Shaping a nanobody against L-rhamnose mutarotase

The starting design was a 124-residue nanobody, seated against a helix-and-loop surface of L-rhamnose mutarotase from Streptomyces.

Target: MRDFAFTLPIPDERVQELRDLLTEVRRPERISGLARRARHAGYHRERMFVQTGESGSFLIVYLEFDEDTDPLEFQKRLMSYQDEWTAWWDPQYTSFFQGDLAPHAELLFAWDHDE

Starting nanobody: QVQLQESGGGLVQAGGSLRLSCAASGRTDSRYSMGWFRQAPGKEREFVAAIMLDNGSTYDADSVKGRFAISRDNAKNTVYLQMNSLKPEDTAVYYCAAKALNEGGNYYTFTQYWGQGTQVTVSS

Numbering is sequential along each chain, rather than following an antibody scheme. All structures here were computed, so every effect on binding is a prediction, not a measurement.

The binder's S33, A50, M52 and Y59 gathered around the target's Y81–D83 loop, while framework residues F37 and F47 lay against target A87, D83 and E84. In CDR3, K99 formed a salt bridge with target D90, and L101, Y107, Y108 and F110 covered the neighboring surface, including target K76 and M79.

1. Y59F and Y107E changed two binder tyrosines, the first lying against target Y81 and D83, the second against target Q75 and L101. Binding-wise, the variant was predicted to be severely impaired, and the start remained the working design. No reliable pose emerged. A glutamate near target D100 might have been repelled, but the two changes could not be separated.

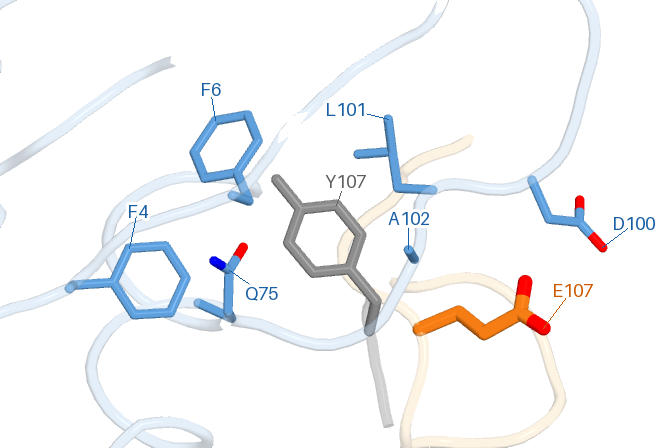
Y107E near target Q75, D100, L101 and A102, with the old side chain gray, the new one orange and the target blue. Only one of the repeated predictions is pictured each time, with dashes for its possible hydrogen bonds; the text counts only contacts that most of the models share.

2. M52Y replaced a CDR2 methionine that rested on target Y81 and Q82. In the model, this variant seemed to bind far less strongly than the working design, and it was dropped. It could not be placed with confidence, perhaps because a rigid ring did not fit where a flexible chain had.

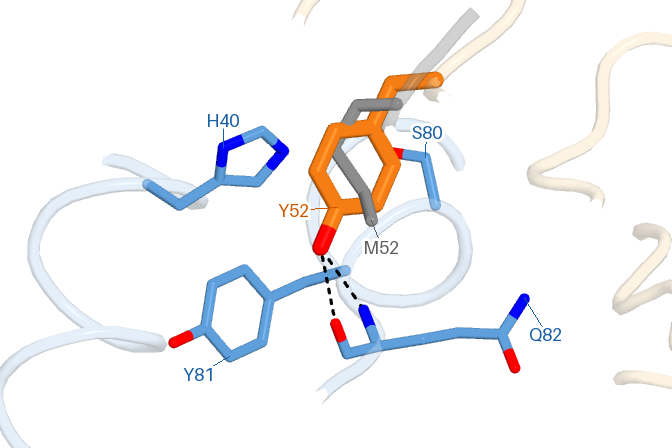
M52Y beside target H40, S80, Y81 and Q82.

3. F110Y added a hydroxyl to a CDR3 ring touching target M79, D90 and T94. The change was computed to be roughly affinity-neutral and was not kept. The tyrosine retained only M79. Binder Y108 gained a backbone hydrogen bond to target Q75 while binder Q112 lost its bond to target Q82, possibly an even trade.

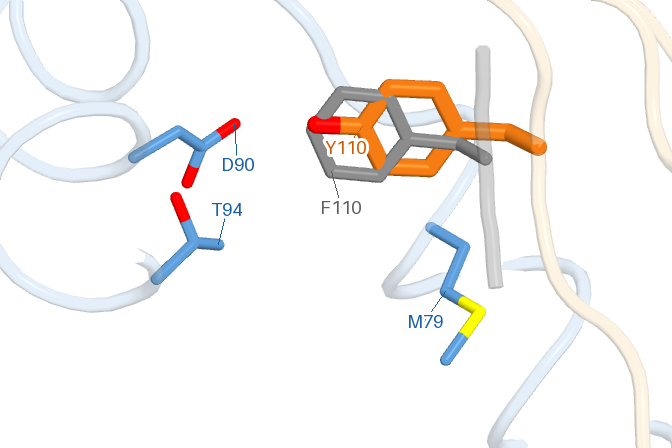
F110Y with target M79, D90 and T94.

4. Y59T shortened the CDR2 residue lying across target Y81 and D83. The prediction was a probable improvement, and this became the working design. Threonine kept both contacts and added a hydrogen bond to the backbone of target Q82. Its hydroxyl, held close to the main chain, apparently reached a partner that tyrosine's could not.

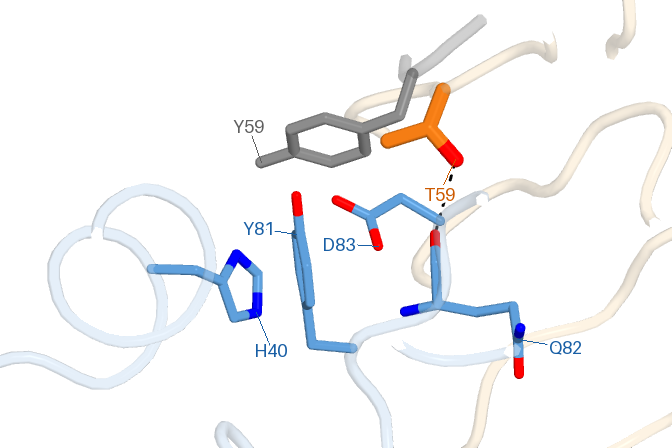
Y59T against target H40, Y81, Q82 and D83.

5. A50S put a hydroxyl on the CDR2 alanine that touched target Q82. The predicted effect on binding was a reduction, so alanine stayed. Serine kept the contact and bonded to the Q82 backbone, but binder M52 shifted from target Y81 to S80, and binder R31 left target K76. The new bond may not have repaid the cost of burying a polar group.

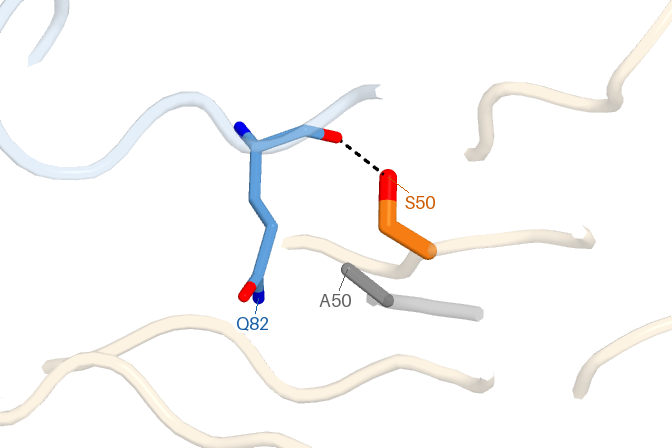
A50S next to target Q82.

6. D54L replaced a CDR2 aspartate with no persistent target contact. Binding-wise, the variant was predicted to be essentially unchanged, and it was set aside. Leucine only grazed target K76 and S80, probably burying too little surface to matter.

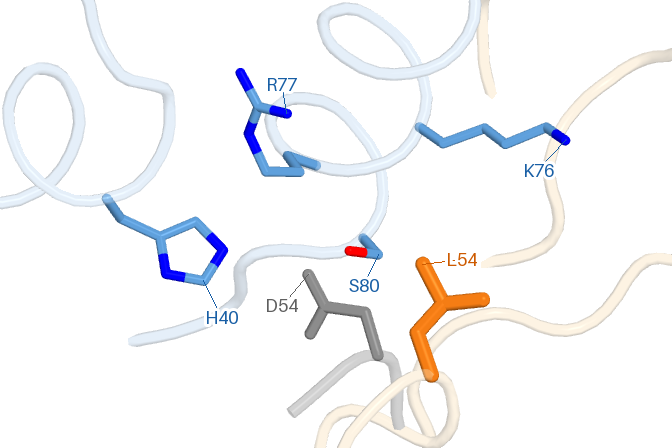
D54L near target H40, K76, R77 and S80.

7. Y107R and Y108S replaced adjacent CDR3 tyrosines. The first now lay on target D100, L101 and A102, and the second brushed target Q75, M79 and F97. The modeled variant seemed to bind more strongly and became the working design. The pose shifted, with R107 forming a salt bridge to target D100 and S108 resting on target L101, the two backbones hydrogen-bonded. Charge pairing and a closer main-chain approach could both have helped, though this variant could not divide the credit.

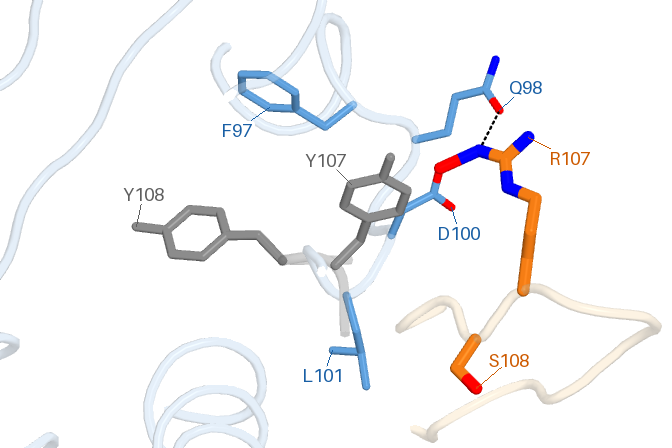
Y107R and Y108S by target F97, Q98, D100 and L101, with the old binder laid onto the new pose.

8. F110D put a charge in place of the binder ring that now sat against target K76, M79, S80 and L101, with a backbone hydrogen bond to target G99. The change was computed to be strongly affinity-reducing and was discarded. Aspartate held no lasting contact, the pose moved, and binder R107 lost its salt bridge. A short carboxylate was presumably a poor substitute in this largely nonpolar seat.

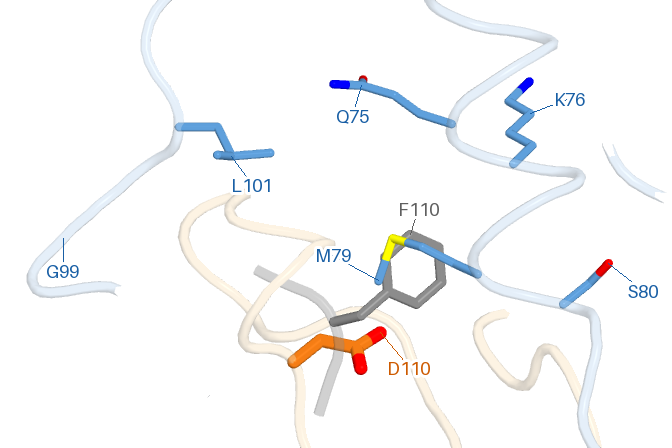
F110D among target Q75, K76, M79, S80, G99 and L101.

9. T59Y restored tyrosine where the binder's threonine touched target Y81 and D83 and bonded to the Q82 backbone. The prediction was a probable impairment, and threonine was retained. Tyrosine kept the packing but lost the bond. Although binder M52 and Q112 regained contact with target Q82, the reversal supported the value of the short hydroxyl in this pose too.

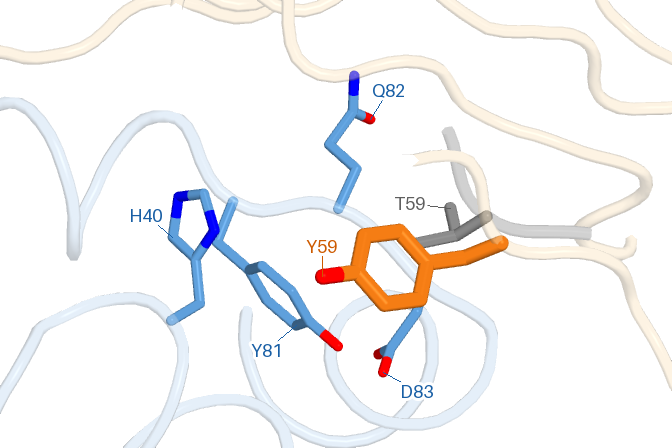
T59Y against target H40, Y81, Q82 and D83.

10. R107N exchanged the binder arginine paired with target D100 for a neutral amide. The predicted effect was a reduction in binding, so arginine stayed. Asparagine still touched D100 but could not form a salt bridge, suggesting that the positive charge contributed in its own right.

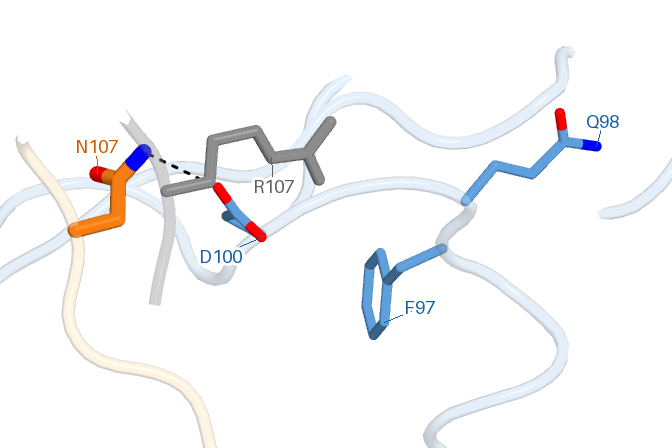
R107N near target F97, Q98 and D100.

11. Y32W enlarged a CDR1 ring that lay on target K76 and S80. Binding-wise, the variant was predicted to be impaired, and it was dropped. Tryptophan made no consistent contact, perhaps being too broad to settle there. A new salt bridge between binder R31 and target E73 evidently did not compensate.

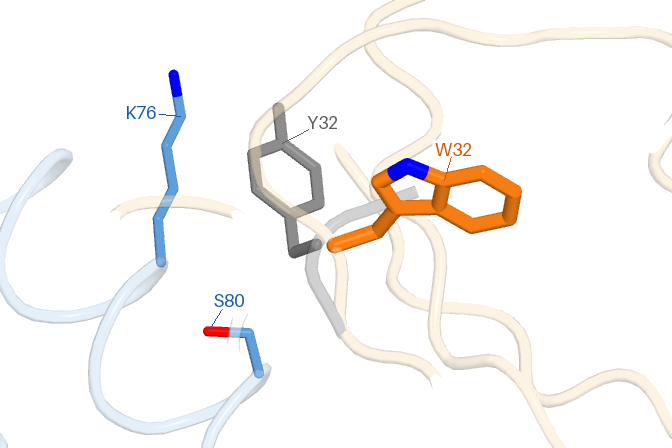
Y32W beside target K76 and S80.

12. S33M replaced the CDR1 serine that nestled against target S80 and hydrogen-bonded to both its backbone and target Q82. In the model, the variant seemed to bind much less strongly and was discarded. No dependable pose was found. Methionine lacked the hydroxyl and probably needed more room than the site offered.

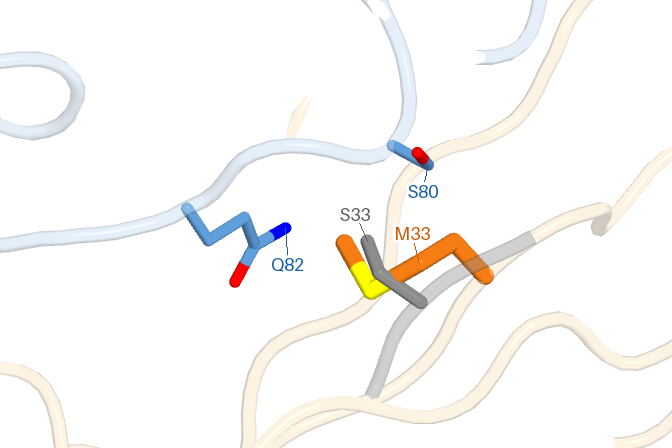
S33M with target S80 and Q82.

13. M52F introduced a ring where the binder's methionine touched target Y81. The change was computed to be affinity-reducing and was not kept. Phenylalanine touched target H40 as well as Y81, and binder Q112 bonded to target Q82, so the contacts did not explain the loss. Together with M52Y, it suggested that rings suited this position poorly.

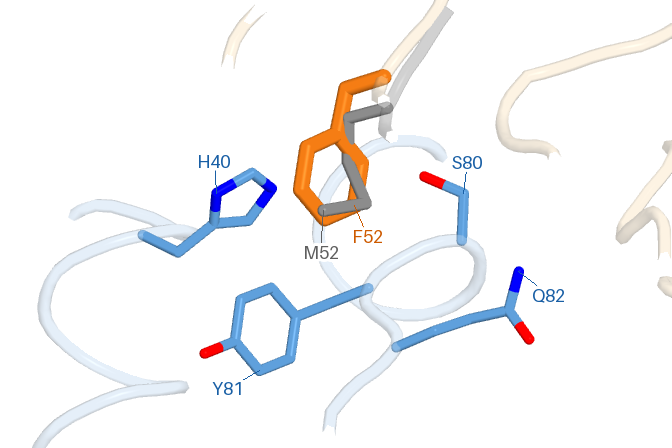
M52F beside target H40, S80, Y81 and Q82.

14. F110M substituted a flexible chain for the binder ring seated on target K76, M79, S80 and L101. The prediction was a probable improvement, and this became the working design. Methionine gave up target L101 but kept the other contacts and the backbone bond to target G99. With no new contact to account for the gain, an easier fit was only a plausible guess.

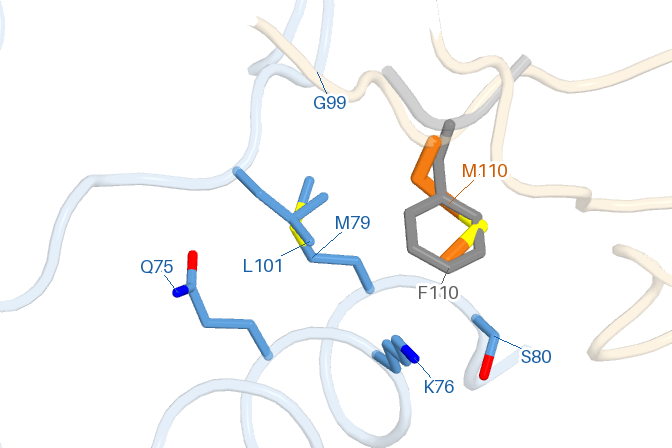
F110M among target Q75, K76, M79, S80, G99 and L101.

15. Y32R placed a positive charge where the binder's tyrosine rested on target K76 and S80. The predicted effect on binding was about neutral, and tyrosine stayed. Arginine preserved both contacts despite approaching the like charge of K76. Unlike tryptophan, it could apparently still lie along the helix, which may have mattered more than being aromatic.

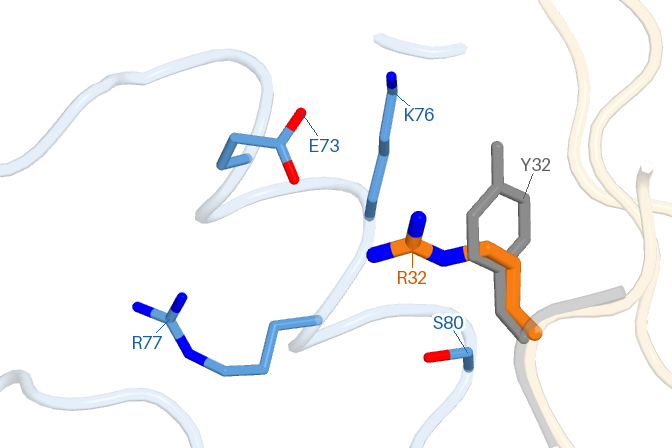
Y32R near target E73, K76, R77 and S80.

16. A50Y greatly enlarged the binder alanine touching target Q82. Binding-wise, the variant was predicted to be impaired, and it was set aside. Tyrosine touched and hydrogen-bonded to Q82, but binder S33 lost its own bond to that residue and binder F37 left target A87. As with serine, a local bond seemed to come at the neighbors' expense.

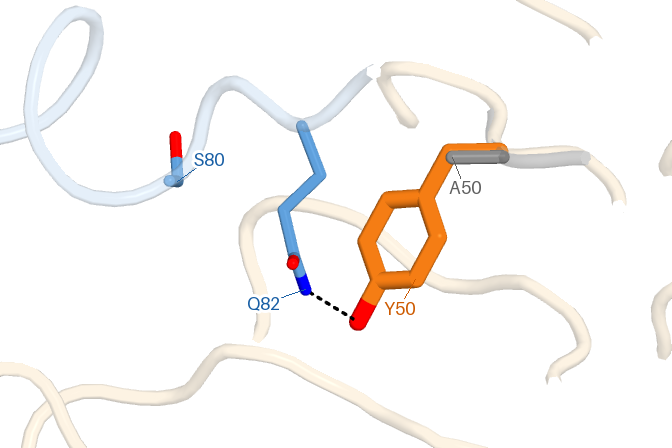
A50Y next to target S80 and Q82.

17. M110L introduced a branched chain where the binder's methionine touched target K76, M79 and S80 and bonded to the G99 backbone. The modeled variant seemed to bind less strongly, so methionine stayed. Leucine kept only M79 and S80. Binder T109 also lost a hydrogen bond to target D100, and binder Y32 left target S80. Hydrophobicity alone was apparently insufficient without the right shape and reach.

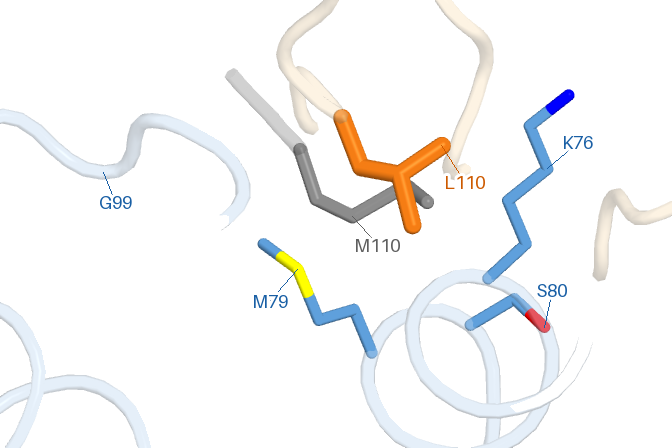
M110L with target K76, M79, S80 and G99.

18. K99Y and L101K changed two CDR3 residues. The lysine had paired with target D90, bonded to the M79 backbone and touched S80 and Q82, while the leucine had met the target's own L101. The pair was computed to be strongly affinity-reducing and was discarded. Y99 kept the backbone bond and packing but not the salt bridge, and K101 found no stable partner. Binder R107 and S108 also lost their bonds to target D100 and L101. Either change could have been responsible.

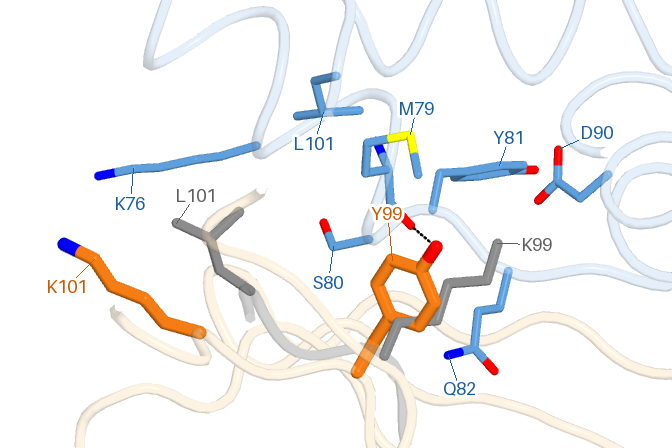
K99Y and L101K near target K76, M79, S80, Y81, Q82, D90 and L101.

19. K99F and T109Y replaced the binder lysine paired with target D90 and the binder threonine that touched target G99 and bonded to D100. The prediction was a probable severe impairment, and the working design stood. No credible pose emerged. Losing the D90 salt bridge was a likely factor, although position 99 was never changed alone.

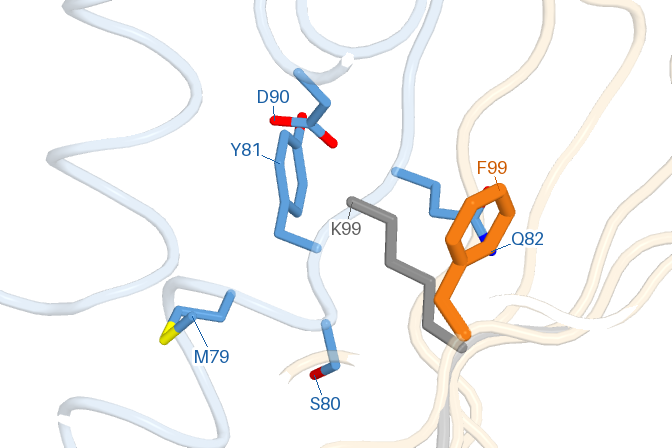
K99F by target M79, S80, Y81, Q82 and D90, with the variant laid onto the earlier design's pose.

The best design was variant 14, carrying Y59T, Y107R, Y108S and F110M. It was predicted to bind far better than the start, through a confidently modeled interface.

Final nanobody: QVQLQESGGGLVQAGGSLRLSCAASGRTDSRYSMGWFRQAPGKEREFVAAIMLDNGSTTDADSVKGRFAISRDNAKNTVYLQMNSLKPEDTAVYYCAAKALNEGGNRSTMTQYWGQGTQVTVSS

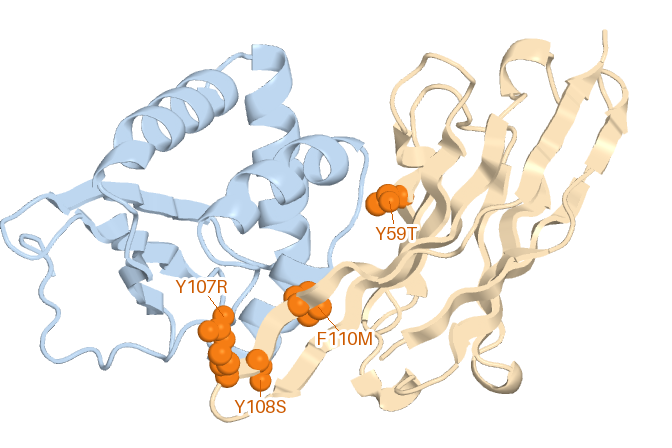
The final complex, with the target pale blue, the binder pale orange and side chains that differ from the start as orange spheres.

Around the target's S80–D83 stretch, the predictions favored a close fit from modest side chains: serine at binder position 33 and threonine at 59 to hydrogen-bond with the target backbone, alanine at 50, and flexible methionine at 52. Framework F37 and F47 supplied the adjacent packing. Against target K76, M79 and S80, methionine was preferred at binder position 110, while tyrosine or arginine served at 32.

The favored design also met target D100 with R107 and target D90 with K99, though only the arginine's role was tested alone. Binder S108, T109 and M110 held the target's G99–L101 loop with hydrogen bonds, and the two L101 side chains touched.

The predictions argued against bulk at binder positions 33 and 50, rings at 52, tryptophan at 32, aspartate or leucine at 110, and giving up either salt bridge. They did not reward an added hydrogen bond when it disturbed neighboring contacts.